# Reshaping a minibinder against a Rhizobium HotDog domain

The surface this binder covers has three parts: one face of a helix, a stretch of β-sheet beside it, and a loop at the edge of the sheet. It belongs to a HotDog ACOT-type domain-containing protein from an unclassified Rhizobium. None of the binders here has been made or assayed; the structures and binding effects are all computed.

Target sequence: MECSDIPTGATNCLFAEMIFPEQANHYGTLYGAKGLEMMGRAAFVAASRFARQPVVMAATDSVRFRKPVPIGSLLEFTAVVTRCGHASMTVLVEATMENLTSGRRHQAMTGRFEMVAVNEHGRPAPLQNNCHVEILEETHS

Starting binder, 80 residues: MLTAEQLINILEYAIDKGKSPIIVLVIQHGAGGGLVSKEIVEELLKRMTPEQKEKFKEEFRQEAEQDELFREIYKEVFES

Structure prediction before any mutation:
């Protein structure tokens, strides 16, 4: 039960991934495009849980790669819906890298993602969840 | 289960709001499935103002420096 830090009416995504050599460039750090794809997955999950409707990514904003992520690091992703409208949701995604031997942690990347509830044709459909958004222990940027 | 129609429709929505589709295309390509194509790019261009097209072309060119599919599409769409 104890992932109950997530509030009623809002949903979050939390997952972690180890960085393997095939995900890295020749300098031994994670490809930017791969990190972006991982953030996109986090945003998709958070928006899907929030809306409980089909969602798609319509746009991104404020994507920042703050530090290189070496092979063998753990990346921990958090994604939270911070705003919503008629059909849209803004999802804030943060990725924290952790060196598993030293325990040092750094913010590796952040991004804001516009996720949209859609009908079967991929066109915006109204959110049916009453758009209840609370900022809990909030991330900052 | 995103289809080409669905992707075009949501990116047209984004373009109408003044947002660039480039990062979403990058993410969709990284997810696999072969959804990003010359045809989708050409459809998106039809929805753009001249200013949006110029910005999008430059963004696409930057991605083409790092990715074979984007490079192939760039040559076919922007250099022909």
């Amino acid at each position: 039960m104890e992932c109950s830090d997530i509030p009623t009416g809002a949903t979050n995504c939390l997952f972690a991934e180890m960085i393997f050599p095939e995900q890295a460039n020749h300098y031994g750090t994670l490809y930017g495009a791969k990190g972006l794809e991982m953030m996109g997955r986090a945003a998709f999950v958070a928006a899907s849980r929030f809306a409980r409707q089909p969602v798609v990514m319509a746009a991104t904003d404020s994507v920042r790669f703050r530090k290189p992520v070496p092979i063998g690091s753990l990346l921990e992703f958090t994604a939270v819906v911070t705003r919503c409208g008629h059909a849209s949701m803004t999802v804030l995604v943060e990725a924290t890298m952790e060196n598993l031997t030293s325990g040092r942690r750094h913010q590796a990347m952040t991004g804001r993602f516009e996720m949209v509830a859609v009908n079967e044709h991929g066109r915006p459909a109204p959110l049916q969840n009453n758009c209840h958004v609370e900022i809990l222990e909030e991330t900052h940027s | 289960m995103l289809t080409a129609e669905q992707l075009i429709n949501i990116l047209e929505y984004a373009i109408d709001k003044g947002k660039s589709p480039i990062i979403v295309l990058v993410i969709q390509h990284g997810a696999g499935g072969g959804l990003v194509s010359k045809e989708i790019v050409e459809e998106l261009l039809k929805r753009m103002t001249p200013e949006q097209k110029e910005k999008f072309k430059e963004e696409f060119r930057q991605e083409a420096e790092q990715d074979e599919l984007f490079r192939e599409i760039y040559k076919e769409v922007f250099e022909s």

The binder's first helix lies across target V56, A58 and V116, with its Q6 and N9 hydrogen-bonding to the backbone of target E120 and H121 in the loop. Its second helix covers target M57, A59 and T60 and reaches L36 on the target helix. Each step makes replacements in the running best, initially this starting design.

## Step 1: A14→W and A31→N

Binder A14 rests on target A58, while binder A31 only grazes target E37. The variant's predicted affinity decreases sharply, and it cannot be placed reliably on the target. Tryptophan may be too bulky for a spot where alanine meets alanine, though the asparagine could also contribute. Neither replacement is kept.

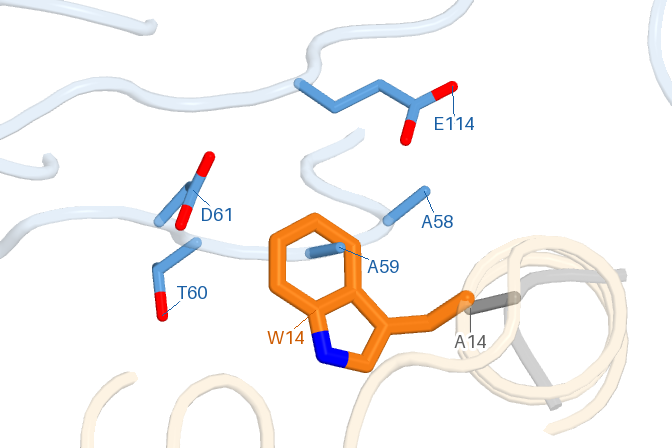
A14→W, laid onto the earlier design's pose near target A58, A59, T60, D61 and E114, with the old side chain gray, the new one orange and target residues blue. Dashes in these pictures mark polar contacts in a single prediction; some don't hold up in repeat predictions, and the text doesn't count them.

## Step 2: E5→D and G30→R

Consider E5→D with G30→R, at binder positions that brush target H121 and E37, respectively. Relative to the running best, predicted affinity is greatly lowered, with no dependable binding mode. Arginine might in principle pair with E37, but nothing here suggests that it does. The pair is dropped.

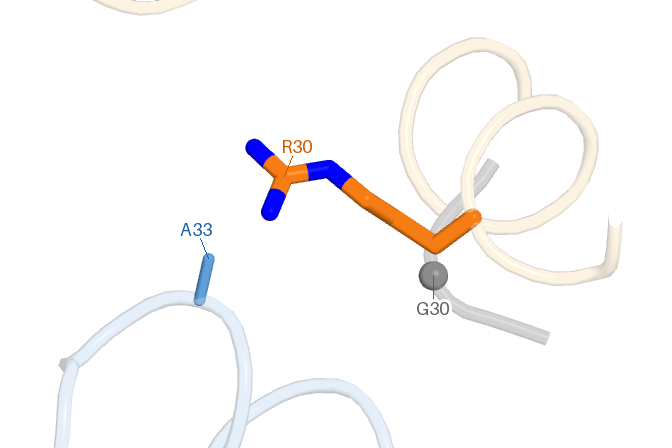
G30→R beside target A33.

## Step 3: E5→Q and L11→F

Binder E5 skims target H121, and binder L11 skims target A58. Set against the running best, this variant is predicted to be a much weaker binder, and its position is uncertain. Such marginal contacts do not explain the loss, although phenylalanine could disturb the binder's own packing. Both are discarded.

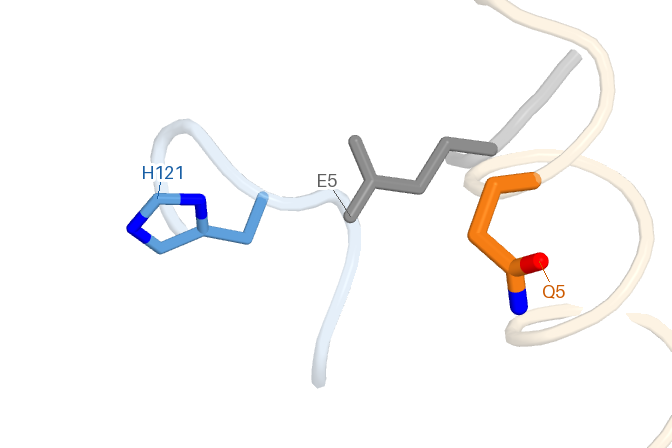
E5→Q beside target H121.

## Step 4: L2→I and I10→W

Binder L2 leans on target V56, and binder I10 nestles among target V56, A58 and V116. Following these replacements, the binder is expected to bind far more weakly, and no convincing complex emerges. I suspect an indole is too large for the patch that isoleucine fills, but L2→I is not tested alone. The starting design stays.

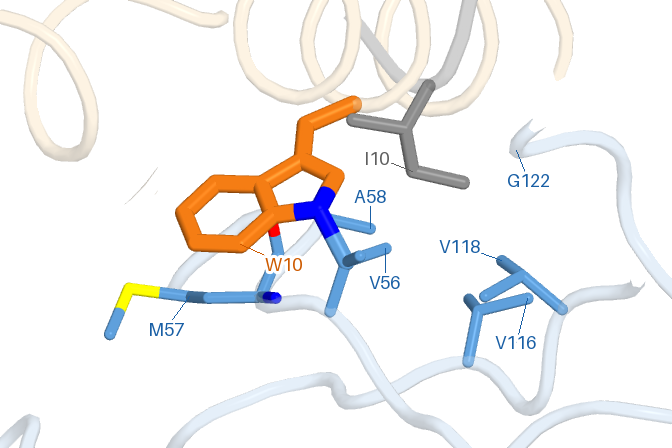
I10→W among target V56, M57, A58, V116, V118 and G122.

## Step 5: I23→L and L35→E

Binder I23 sits against target L36 and T60; binder L35, in a loop, has no lasting contact with the target. Computed binding strength seems far lower than for the running best, with no settled pose. Leucine's different branching may fit poorly, or the glutamate may unsettle the binder's loop. Neither is carried forward.

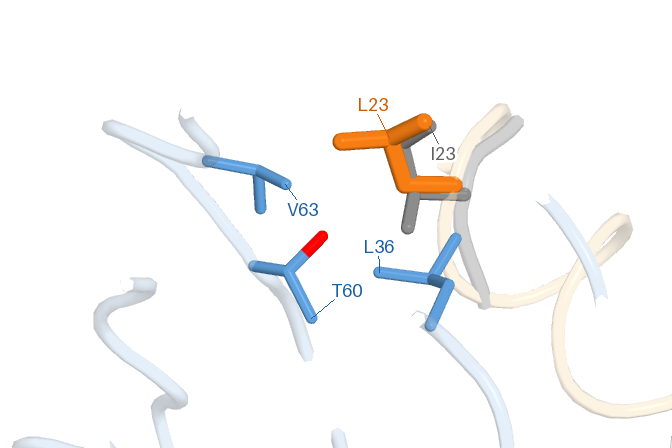
I23→L near target L36, T60 and V63.

## Step 6: L2→Y and L11→V

Binder L2 covers target V56, while binder L11 lies at the fringe of target A58. The variant's modelled affinity decreases steeply, and its placement is unreliable. Both leucines have now been changed in two losing pairs, which hints that their shape matters without isolating either. They stay as they are.

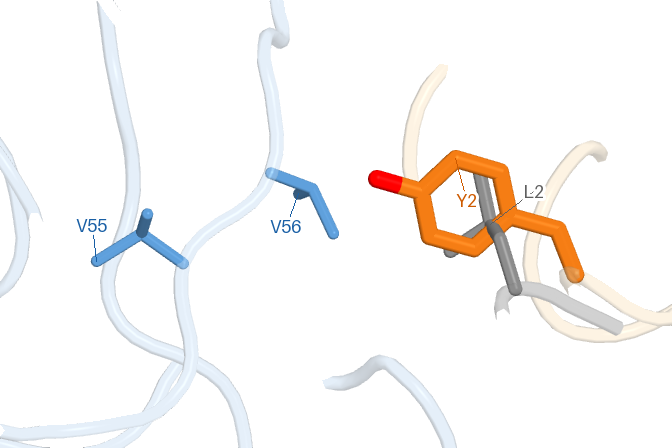
L2→Y near target V55 and V56.

## Step 7: I27→Y and G30→L

Consider I27→Y with G30→L. Binder I27 contacts target L36 and M57, and binder G30 just reaches target E37. Relative to the running best, predicted affinity is raised.

Y27 keeps M57 and trades L36 for E37 and G40, while L30 settles onto target A33 and E37. Binder V24 also picks up target A58, and binder V26 takes over L36. The likely reason is fuller coverage of the target helix: G40 has no side chain, leaving room for a ring, and A33 offers leucine a nonpolar seat. Replacing glycine may also steady the binder's helix. The two share the credit, and this variant becomes the running best.

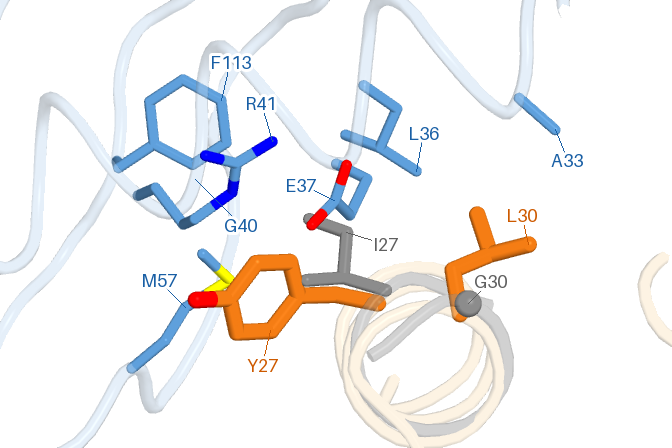
I27→Y and G30→L with target A33, L36, E37, G40, R41, M57 and F113.

## Step 8: Q28→Y and E63→M

Neither binder Q28 nor binder E63 touches the target consistently. Set against the running best, the variant is a weaker binder in the prediction.

Y28 hydrogen-bonds to the backbone of target M57, M63 still has no steady contact, and binder Y13 gains target E114. However, binder L2 leaves target V56, and binder I10 loses both target V116 and a backbone hydrogen bond to G122. The first helix seems to shift, perhaps costing more than the new bond returns. The pair is dropped.

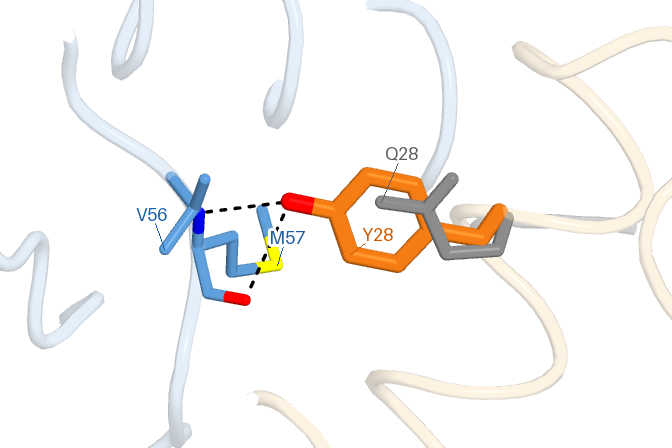
Q28→Y near target V56 and M57.

## Step 9: I23→A and I73→V

Binder I23 lies on target L36 and T60, whereas binder I73, in the fifth helix, makes no sustained target contact. Following these replacements, the binder is predicted to bind much more weakly.

A23 still touches both partners, and V73 remains out of contact. The changes appear elsewhere, repeating step 8: binder Y13 gains E114 while L2 and I10 lose the same contacts. Trimming two isoleucines may alter how the binder's helices sit together, but the contacts do not show which replacement is responsible. This variant is set aside.

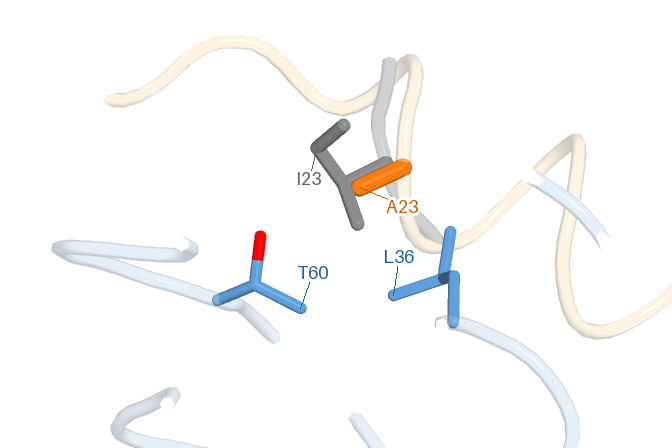
I23→A near target L36 and T60.

## Step 10: Q6→H and A14→N

Binder Q6 hydrogen-bonds to the backbone of target E120 and rests along H121 and G122; binder A14 now only brushes target A58 and A59. Predicted binding strength seems far below that of the running best, and no trustworthy pose is found. Histidine may not reproduce glutamine's reach, and asparagine is a poorer helix former than alanine. Neither is kept.

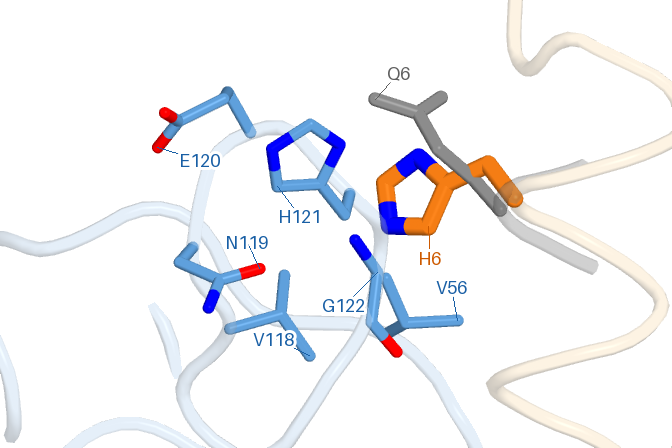
Q6→H, laid onto the earlier design's pose near target V56, V118, N119, E120, H121 and G122.

## Step 11: V24→A and L30→T

Binder V24 spans target M57, A58 and A59, and binder L30 covers target A33 and E37. The variant's computed affinity decreases heavily, leaving the complex ill-defined. Both replacements remove nonpolar surface from the second helix's contact face, a plausible cause. The running best is unchanged.

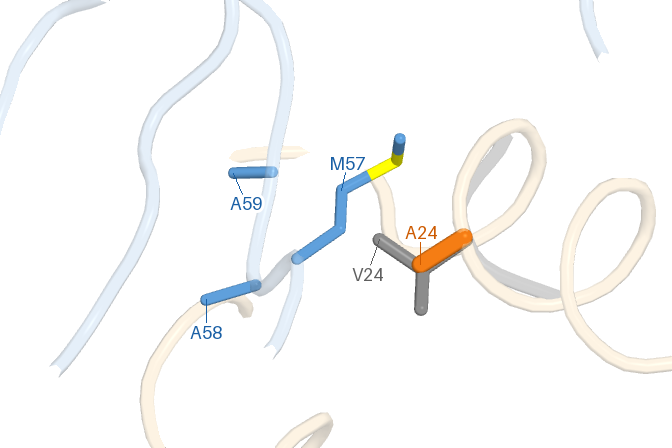
V24→A over target M57, A58 and A59.

## Step 12: Q6→Y and K19→F

Consider Q6→Y with K19→F. Binder Q6 holds the target loop at E120–G122, while binder K19 lies on target A59 and forms a salt bridge with D61. Relative to the running best, expected affinity is much lowered, and the binder finds no clear seat. Phenylalanine cannot make the salt bridge, and tyrosine is unlikely to preserve glutamine's hydrogen bond. Both are discarded.

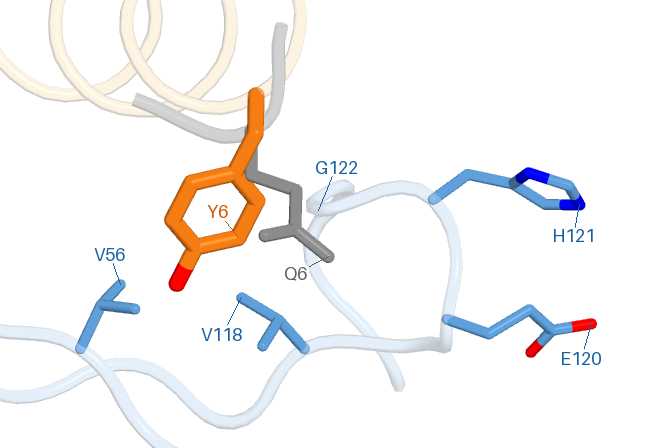
Q6→Y near target V56, V118, E120, H121 and G122.

## Step 13: E12→Y and L30→K

Binder E12 glances off target R123, and binder L30 sits on target A33 and E37. Set against the running best, the variant is modelled as a far weaker binder, without a credible pose. As in step 2, a positive charge at position 30 brings no evident reward despite the nearby E37, though losing E12's charge near R123 could also matter. The pair is dropped.

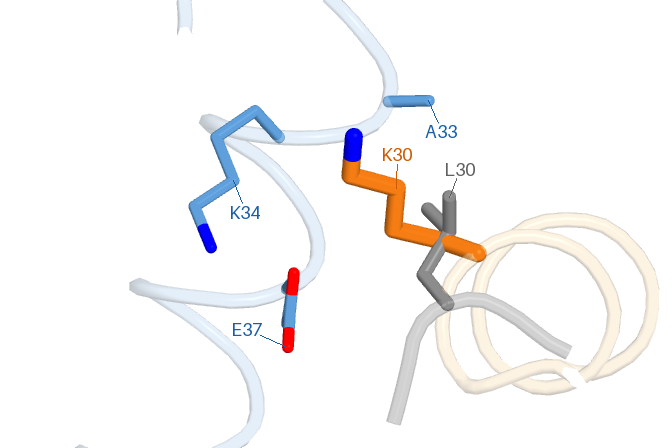
L30→K near target A33, K34 and E37.

## Step 14: E5→Q and Y13→L

Binder E5 is peripheral, grazing target H121, but binder Y13 stretches over target A58, V116 and P124. Following these replacements, the binder is predicted to bind far more weakly, in no well-defined orientation. Leucine probably cannot cover what the ring does. Still, E5→Q also appears in the losing step 3, so it cannot be cleared. Neither is retained.

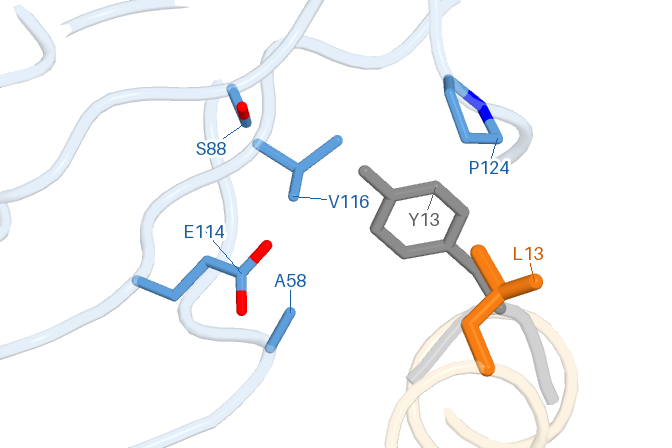
Y13→L near target A58, S88, E114, V116 and P124.

## Step 15: L2→I and N9→S

Binder L2 contacts target V56. Binder N9 hydrogen-bonds to target R123 and the backbone of H121, and lies against G122 and R123. Modelled binding strength seems much lower than for the running best, and the placement is doubtful. Serine may be too short to bridge the loop, although L2→I recurs from step 4 and may share the blame. Both are set aside.

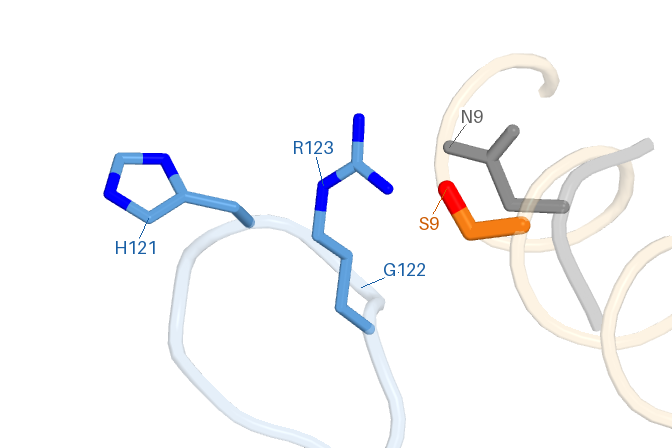
N9→S near target H121, G122 and R123.

## Step 16: L30→V and A31→L

Binder L30 rests on target A33 and E37, and binder A31 lightly touches E37. The variant's predicted affinity increases.

V30 keeps both partners, L31 remains marginal, and binder Y27 adds target L36. A shorter nonpolar side chain at position 30 may let the helix settle closer, though the leucine's contribution cannot be separated. This becomes the running best.

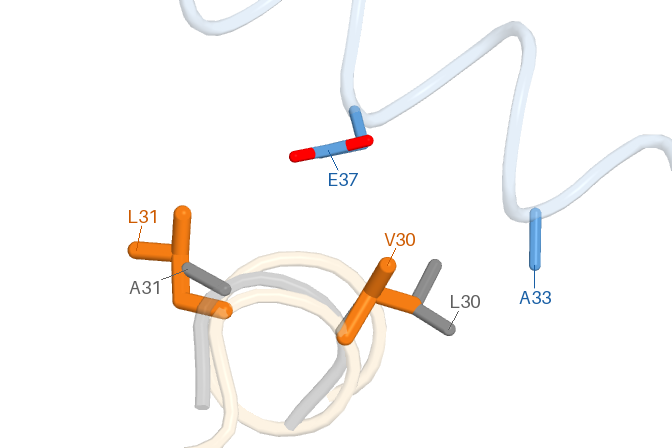
L30→V and A31→L near target A33 and E37.

## Step 17: E5→A and Q6→V

Consider E5→A with Q6→V. Binder E5 skirts target H121, while binder Q6 bonds to the E120 backbone and contacts H121 and G122. Relative to the running best, computed affinity is drastically lowered, and no reliable complex forms. Valine's side chain cannot hydrogen-bond, and this third loss involving Q6 suggests the amide matters, though each comes with a second replacement. Neither is kept.

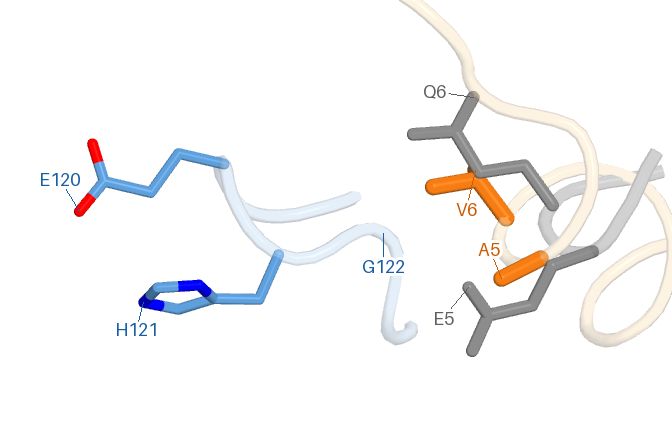
Q6→V and E5→A near target E120, H121 and G122.

## Step 18: I23→A and L31→S

Binder I23 meets target L36 and T60, and binder L31 has only a glancing contact with target E37. Set against the running best, the variant is predicted to be a stronger binder.

A23 retains only T60, and S31 stays at the margin. Binder V26 gains target A33 and binder V30 gains K34, while Y27 gives up L36 and Y13 loses a hydrogen bond to target E114. Smaller side chains may let the second helix lean toward A33 and K34. Because I23→A also appears in the large loss of step 9, its effect seems to depend on the accompanying residues. Both replacements are carried forward.

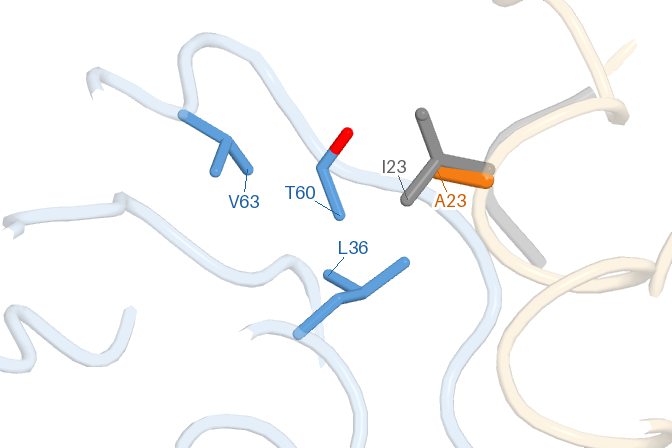
I23→A near target L36, T60 and V63.

## What this target wants

The step 18 variant is the best overall, with a confidently modelled interface and predicted binding far stronger than at the start. Its net replacements, I23→A, I27→Y, G30→V and A31→S, all lie in the second helix.

Final binder: MLTAEQLINILEYAIDKGKSPIAVLVYQHVSGGGLVSKEIVEELLKRMTPEQKEKFKEEFRQEAEQDELFREIYKEVFES

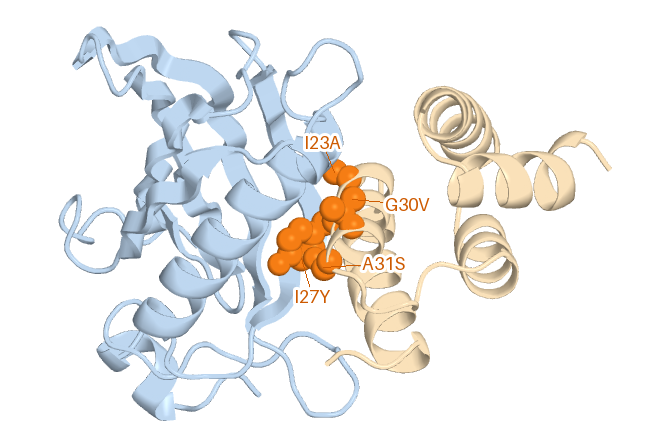
The final complex, with the target pale blue, the binder pale orange and side chains that differ from the start as orange spheres.

On the target sheet, the predictions favor close nonpolar packing: binder L2 on V56, I10 among V56, A58 and V116, a small A14 over A58, and V24 across M57–A59. Binder Y13 extends this cover to P124, and K19 lies on A59. At the target loop, they favor the amides of binder Q6 and N9, which hydrogen-bond to the backbone of E120 and H121.

The target helix offers the room for improvement. Here the predictions favor an aromatic residue at binder position 27, over target E37, G40 and M57, and a compact aliphatic one at 30, against A33, K34 and E37. Binder V26 covers A33 and L36, and in this setting small residues suit positions 23 and 31.

The predictions argue against tryptophan at binder positions 10 or 14, shrinking Y13 or V24, polar or positively charged residues at 30, and replacing either loop-binding amide. Every variant altered in the first helix fares far worse. Since all replacements come in pairs, these preferences are inferences, best trusted where several steps agree.